# Design review: a nanobody against a Bdellovibrio SmpA/OmlA domain protein

The target is a lipoprotein SmpA/OmlA domain-containing protein from Bdellovibrio.

Target sequence: MLKTLSAVILSAGLTLSLPASADGFAATFKAKYLPKKLASVTPGKTTKAEVTKLLGKPLKTENKDTLLFYKTGSLDYDTTIEIKDGKVQSFYHRIPEGNVHLKDVQALLPEDAQKDESEVGHGEGTETQIEHDGVRLAVKNTKTSPIVSYFESAKP

Starting nanobody, numbered sequentially along the chain: EVQLQASGGGLVQPGGSLRLSCAASGIDLSDTFSSWYRQAPGKQREVVATIIPPRRSFYQDSVEGRFTISRDMAKNTVYLQMNSLKPEDTAVYFCNAGSFSDADADYWGQGTQVTVSS

Predicted starting complex, target first:
Amino acid sequence: MLKTLSAVILSAGLTLSLPASADGFAATFKAKYLPKKLASVTPGKTTKAEVTKLLGKPLKTENKDTLLFYKTGSLDYDTTIEIKDGKVQSFYHRIPEGNVHLKDVQALLPEDAQKDESEVGHGEGTETQIEHDGVRLAVKNTKTSPIVSYFESAKP
Amino acid sequence: EVQLQASGGGLVQPGGSLRLSCAASGIDLSDTFSSWYRQAPGKQREVVATIIPPRRSFYQDSVEGRFTISRDMAKNTVYLQMNSLKPEDTAVYFCNAGSFSDADADYWGQGTQVTVSS
Repeated sequence: MLKTLSAVILSAGLTLSLPASADGFAATFKAKYLPKKLASVTPGKTTKAEVTKLLGKPLKTENKDTLLFYKTGSLDYDTTIEIKDGKVQSFYHRIPEGNVHLKDVQALLPEDAQKDESEVGHGEGTETQIEHDGVRLAVKNTKTSPIVSYFESAKP
Repeated sequence: EVQLQASGGGLVQPGGSLRLSCAASGIDLSDTFSSWYRQAPGKQREVVATIIPPRRSFYQDSVEGRFTISRDMAKNTVYLQMNSLKPEDTAVYFCNAGSFSDADADYWGQGTQVTVSS
């Protein structure tokens, strides 16, 4: 099982000043491709109370109310939020097939964005992933073009 | 018809290992999220582990690091590998699946008994 590595290294040379124009990749992807309610959910910062205000009551909870399931887009249970110590630890959003293609996100990725192909656990087969700026995107091949099948964000 | 068949329970000494299996028919696990629950005598049923495709796993604190939930898509089966078992893990274990496509879907297997005693 490939482990997600947090921390993204900007490769814009050795200047340590951040670009004045940069919302990070995570913020930009969320604003452009995820339901608007999720744009302000920030792992490590957003509290459980704030999730309730933003998303309402979960459709289902698991693990002593620390794993919250929502519908924020078109699929049932398309959003999962993990709570740890009263704050969002991570969230996951399943993207309907065909809504986001790999080519749609290419302009958002810096040249140094990591791509990783791994064979996952028992019988799950090979998965291609893009990890950048605390975000993991799963890329699924189709007969037409690669698509993004889910978005995951976690506390650094 | 959706069916979940749980198996693999038994009697084991403390520190031992067991692997539970939950074979699914009538539903493709690629469209599901799956959980293992357990119920000890006199206690409420509690979630132990949840797997969300493709590979996101979540665990109850008391089992994290000892238990591993996984799937075999070729066999359409969810597993719970239980290592370093303790007497407090003694319970009936149940598998559960929900569907990403149907919020009303809530499927349960029959339980399999796990007993950890010296």

All structures and binding changes described here are computed predictions, not measurements.

## Step 1: leucine in place of Arg55

The first replacement removes a positive charge from the binder's CDR2. The starting design has no reliable placement on the target, so the partners of Arg55 are unknown. If leucine stood here, predicted binding would probably be untouched. The aliphatic side chain leaves the placement uncertain, and the starting design remains the incumbent.

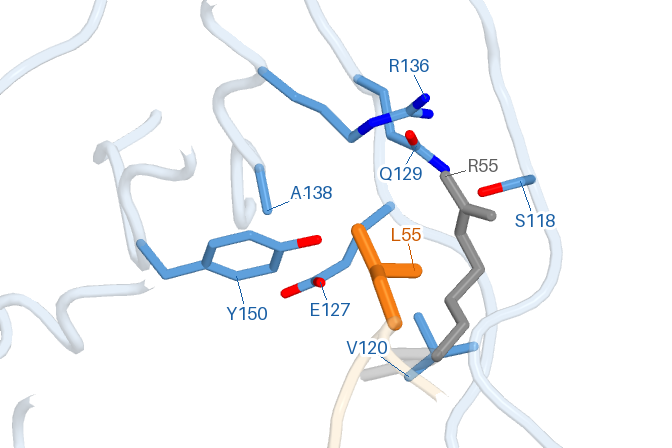
Leucine (orange) in place of Arg55 (gray), with target residues in blue, including Val120, Gln129 and Arg136. Here and below, any dashes link polar atoms that lie close in one sampled model; only those that persist from model to model count as bonds in the text.

## Step 2: serine in place of Arg55

When it comes to a small, polar serine at the same position, modelled binding stays where it was. No dependable pose emerges, which suggests that removing this charge is not enough to seat the binder.

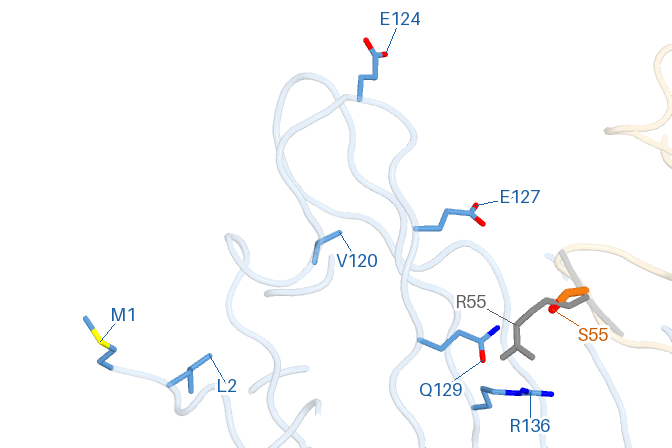
Serine in place of Arg55, with target Val120, Glu127 and Arg136.

## Step 3: lysine in place of Pro54, arginine in place of Asp102

Both replacements add positive charge, one at a rigid CDR2 proline and the other at a CDR3 acid, neither with known contacts. Next to the incumbent, this variant is predicted to bind worse. Its placement is unresolved, and this step alone cannot apportion the loss.

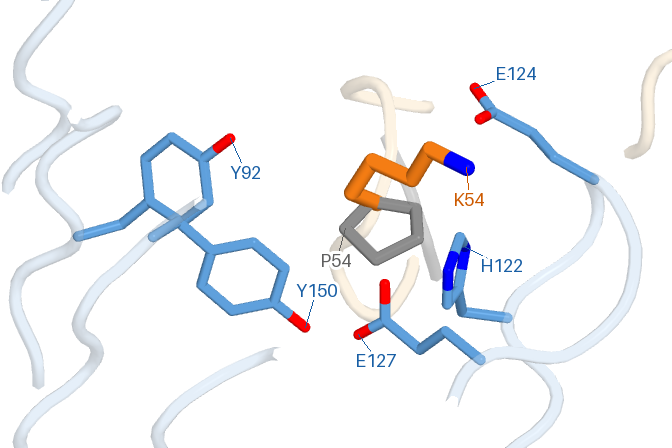
Lysine in place of Pro54, with target Tyr92, Glu124 and Glu127.

## Step 4: arginine in place of Pro54, valine in place of Phe58

Within the still unplaced CDR2, the proline becomes a long cation and an aromatic ring becomes a small branched group. With both replacements, computed binding would probably be compromised. There are no trustworthy contacts to explain why; a looser loop, the added charge or the missing ring could each contribute.

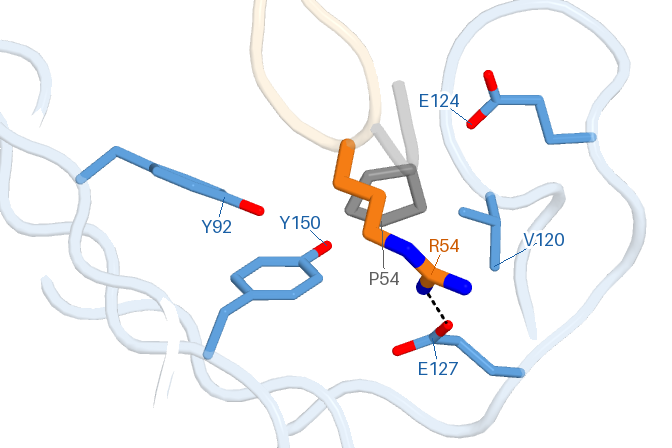
Arginine in place of Pro54, with target Val120, Glu124 and Glu127.

## Step 5: glycine in place of Ser35, tryptophan in place of Phe100

This step removes a side chain at the end of CDR1 and enlarges a ring in CDR3, at positions with no established partners. For this pair, predicted binding gets worse. The pose stays uncertain, so extra flexibility and excess bulk are only candidate causes.

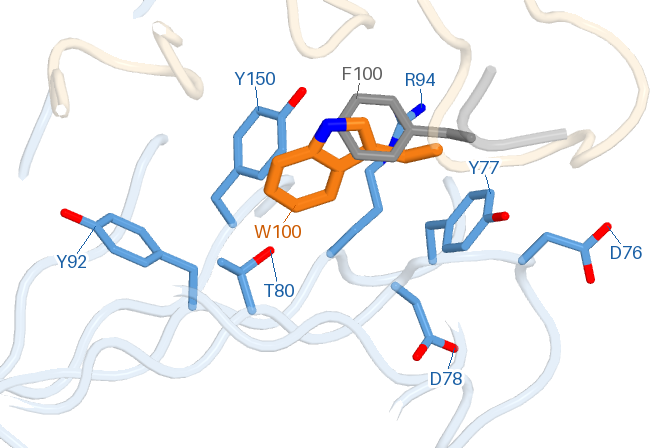
Tryptophan in place of Phe100, with target Asp76, Tyr77 and Arg94.

## Step 6: tyrosine in place of both Phe33 and Arg56

CDR1 gains a hydroxyl and CDR2 trades a charge for a ring, again with the old contacts unknown. The variant is expected to bind about as well as the incumbent. It finds no convincing orientation, and neither tyrosine is kept.

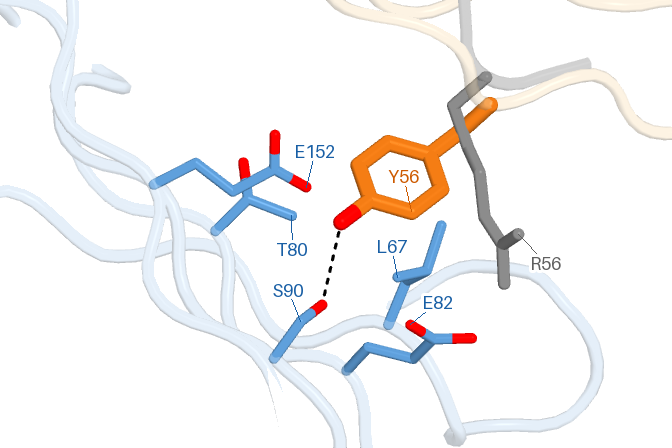
Tyrosine in place of Arg56, with the old binder laid onto the new pose and target Glu82, Ser90 and Glu152 drawn.

## Step 7: arginine in place of Asp102

The CDR3 charge reversal from step 3 now comes alone. If it were made, modelled binding would probably be unchanged, with the pose still unsettled. By inference, the loss in step 3 comes from the binder's Lys54, alone or in combination with Arg102.

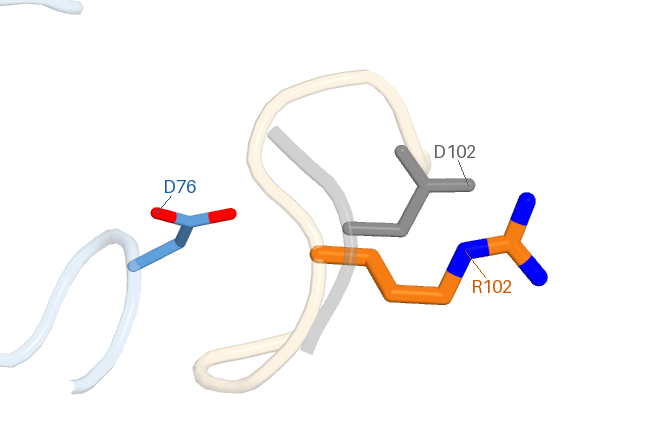
Arginine in place of Asp102, with target Asp76.

## Step 8: histidine in place of Ile52

A polar ring replaces a hydrophobic CDR2 side chain whose contacts are undetermined. Here predicted binding holds roughly level. The variant cannot be placed reliably either, so it says little about the chemistry this position prefers.

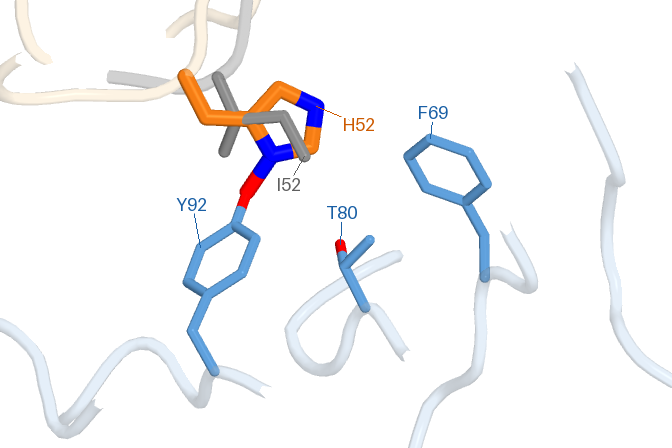
Histidine in place of Ile52, with target Phe69, Thr80 and Tyr92.

## Step 9: alanine in place of Pro54

Alanine frees the backbone at the unplaced CDR2 proline without adding charge. Next to the incumbent, the variant is computed to bind about equally well. Ala54 does have a definable contact, against target Tyr92, but it is not carried forward. Proline itself seems dispensable at this stage, hinting that steps 3 and 4 suffer from something other than its removal.

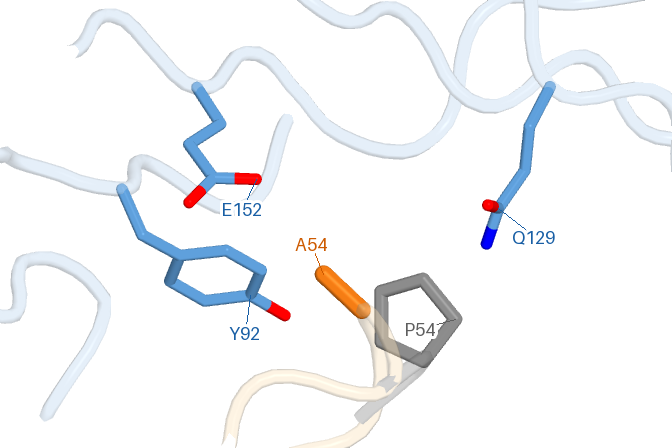
Alanine in place of Pro54, with the old binder superposed on the new pose and target Tyr92, Gln129 and Glu152 drawn.

## Step 10: asparagine in place of Ser101

Ser101 in CDR3 has no assignable partner. If an amide replaced its hydroxyl, predicted binding would probably be much the same. This modest polar exchange leaves the pose in doubt, and the starting design is still the incumbent.

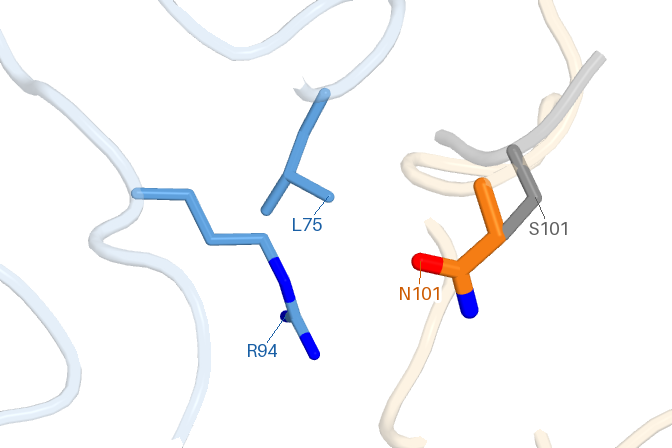
Asparagine in place of Ser101, with target Leu75 and Arg94.

## Step 11: valine in place of Phe100

The CDR3 ring, with no known contacts, gives way to a compact, beta-branched side chain. When it comes to this replacement, modelled binding gets better, and the variant becomes the incumbent.

Val100 forms a main-chain hydrogen bond with the backbone of target Tyr77 and rests against target Arg94. Valine favors an extended backbone, and its smaller size may let CDR3 approach the target loop closely enough to pair with it. That reading fits the loss with tryptophan in step 5, although glycine accompanies it there.

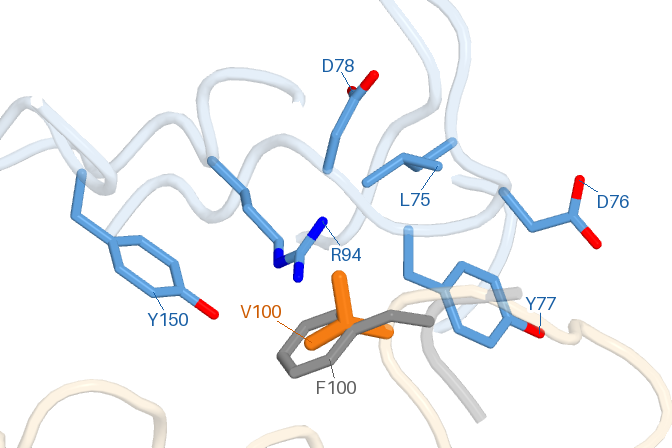
Valine in place of Phe100, with target Leu75, Asp76, Tyr77 and Arg94.

## Step 12: serine in place of Pro53, phenylalanine in place of Arg56

In the incumbent's CDR2, Pro53 lies against target Tyr150. Arg56 leans on and hydrogen-bonds to target Tyr92 and forms a salt bridge with Glu152, but sits near the target's positive Arg136. Next to the incumbent, the double variant is predicted to bind far better, and both replacements are kept.

Ser53 touches target Tyr92 and Tyr150 and hydrogen-bonds to Glu152. Phe56 spreads over target Ser90, Phe91, Tyr92 and Glu152. Elsewhere, binder Thr50 gains a hydrogen bond to target Glu62, as does the backbone of binder Ser30 to target Arg94. Binder Arg55 trades a hydrogen bond with target Ser118 for a salt bridge with Glu131, and binder Pro54 leaves target Tyr150.

Plausibly, the ring covers the strand surface without charge repulsion while serine gives Glu152 a new polar partner. Neither replacement is tested alone, so the gain belongs to the pair.

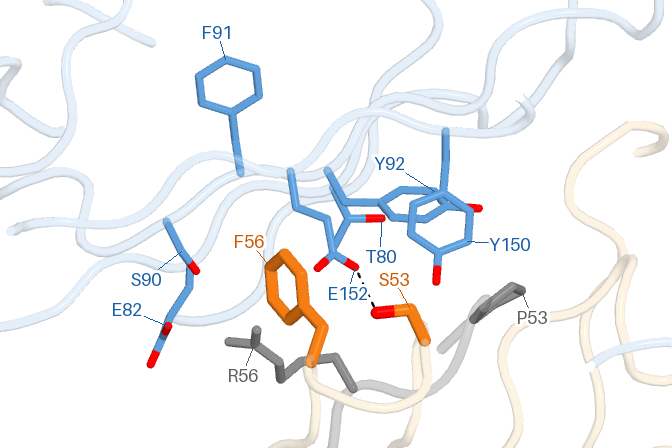
Phenylalanine in place of Arg56 and serine in place of Pro53, with target Ser90, Phe91, Tyr92, Tyr150 and Glu152.

## Step 13: isoleucine in place of Val100

Val100 now touches target Leu75 and Arg94 and pairs its backbone with those of Asp76 and Tyr77. If it were lengthened to isoleucine, computed binding would probably be improved, so Ile100 joins the incumbent.

The backbone bonds and the Arg94 contact persist, while this residue's contact with Leu75 goes. These contacts do not explain the gain. Isoleucine may fill the space more fully while keeping beta branching and avoiding aromatic bulk.

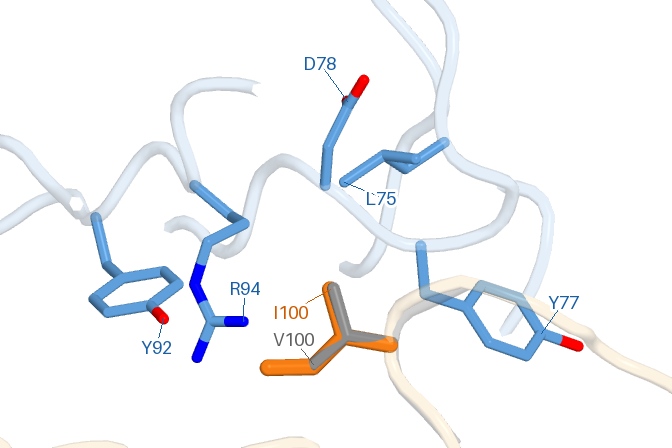
Isoleucine in place of Val100, with target Leu75, Tyr77 and Arg94.

## Step 14: alanine in place of Ser101

Ser101 in CDR3 rests against target Leu75. With its hydroxyl removed, predicted binding stays about where it was. Ala101 exchanges that contact for a backbone bond with target Asp76, while binder framework residues Met73 and Asn76 reach target Glu119 and His122, respectively. The hydroxyl appears unimportant, and the added contacts bring no clear benefit. Serine stays.

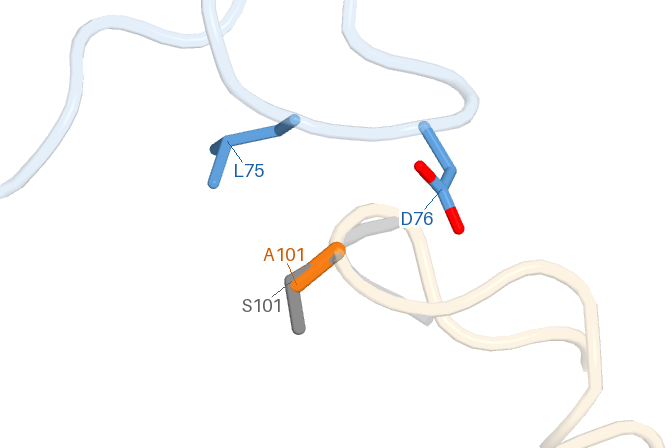
Alanine in place of Ser101, with target Leu75 and Asp76.

## Step 15: glutamate in place of Ser53

Ser53 in CDR2 sits against target Tyr92 and Tyr150 and hydrogen-bonds to Glu152. Next to the incumbent, the glutamate variant is expected to bind worse, and it is set aside.

Glu53 keeps both tyrosine contacts, hydrogen-bonds to Tyr92 and forms a salt bridge with target Arg94, but loses the bond to Glu152. Binder Phe33 reaches target Lys60 and binder Arg55 bonds to target Gln129, while binder Ser101 leaves target Leu75. The cost of confining a larger, acidic group near Glu152 probably outweighs the new salt bridge.

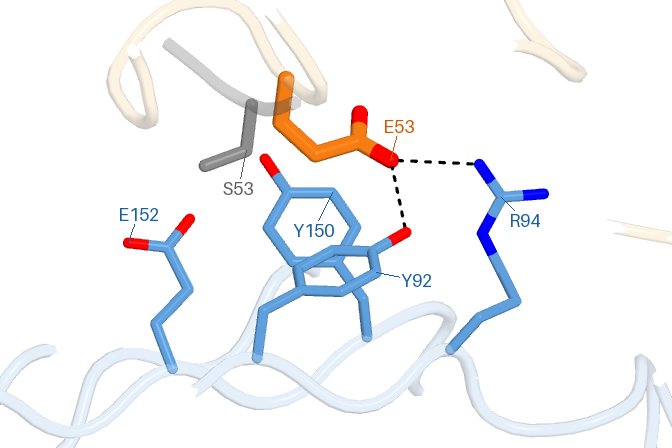
Glutamate in place of Ser53, with target Tyr92, Arg94, Tyr150 and Glu152.

## Step 16: phenylalanine in place of Arg55

Arg55 in CDR2 forms a salt bridge with target Glu131 and lies against Val120 and the like-charged Arg136. If phenylalanine took its place, modelled binding would probably be compromised, so arginine stays.

Phe55 touches target Gln129 and Arg136 but gives up Glu131 and Val120, and binder Ser101 again loses target Leu75. The salt bridge seems worth more than relief from repulsion. Leucine and serine are neutral here in steps 1 and 2, presumably because the starting design has no established bridge to lose.

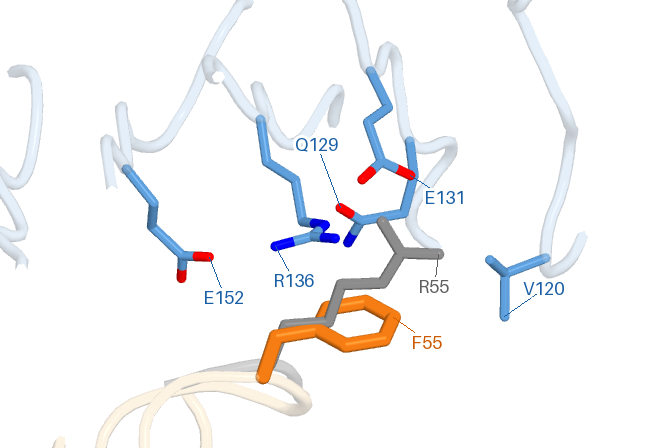
Phenylalanine in place of Arg55, with target Val120, Gln129, Glu131 and Arg136.

## Step 17: isoleucine in place of Asp31, tyrosine in place of Phe33

In CDR1, Asp31 forms a salt bridge with target Arg94, and Phe33 nestles against target Phe69 and Tyr77. When it comes to this pair of replacements, predicted binding gets far worse, and neither is kept.

Ile31 touches Arg94 but cannot pair with its charge. Tyr33 retains the aromatic contacts and hydrogen-bonds to target Lys60. Binder Ile52 gains contact with target Phe69, binder Ala103 a backbone bond to target Tyr77, and binder Asp106 a salt bridge with target Lys60. Against that, binder Ser30 and Ile100 lose their backbone bonds to target Arg94 and Tyr77, respectively, and binder Val47 leaves target Glu62.

Losing the charge partner of Arg94 is the likelier cause. However, Tyr33 is never tested alone, and its neutral showing in step 6 involves a design without a settled pose.

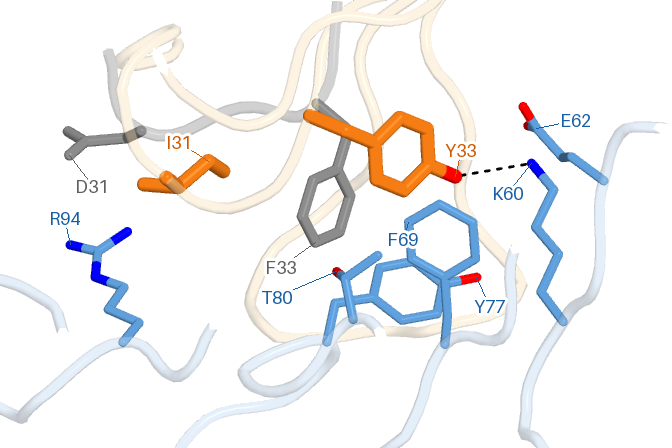
Tyrosine in place of Phe33 and isoleucine in place of Asp31, with target Lys60, Phe69, Tyr77 and Arg94.

## The final design

The best design is the incumbent from step 13, with serine in place of Pro53, phenylalanine in place of Arg56 and isoleucine in place of Phe100. It is predicted to bind far better than the start, through a confidently modelled interface.

Final sequence: EVQLQASGGGLVQPGGSLRLSCAASGIDLSDTFSSWYRQAPGKQREVVATIISPRFSFYQDSVEGRFTISRDMAKNTVYLQMNSLKPEDTAVYFCNAGSISDADADYWGQGTQVTVSS

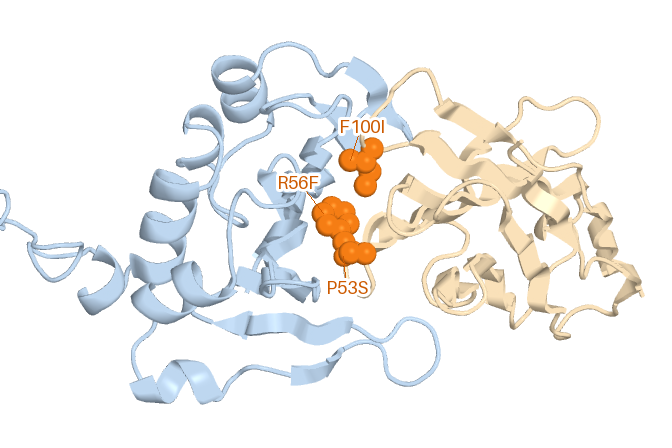
The final complex, with the target pale blue, the binder pale orange and the side chains that differ from the start as orange spheres.

## What the predictions favor

In CDR3, the predictions favor a beta-branched aliphatic residue at position 100, isoleucine over valine, lying against target Arg94 with its backbone paired to Asp76 and Tyr77. Binder Ala103 holds the same target loop, and position 101 accepts serine or alanine.

In CDR2, they favor a small, neutral hydrogen-bond donor at 53 for target Glu152, together with phenylalanine at 56 over the strand from Ser90 to Tyr92. Arginine is preferred at 55, where it reaches target Glu131.

The modelled interface also rests on residues whose separate contributions are untested in this pose. Binder Asp31 supplies an acid for target Arg94, and binder Phe33 a ring for target Phe69 and Tyr77. Binder Tyr37 and Thr50 hydrogen-bond to target Glu62, while the binder's hydrophobic Ile52 and Phe58 cover the strands around target Thr80 and Leu67.

The predictions argue against aromatic bulk at binder position 100, glutamate at 53 and phenylalanine at 55, and strongly against combining isoleucine at 31 with tyrosine at 33. Long cations at 54 are suspect, though seen only in paired replacements. New contacts count for little when they come at the expense of the existing salt bridges and hydrogen bonds.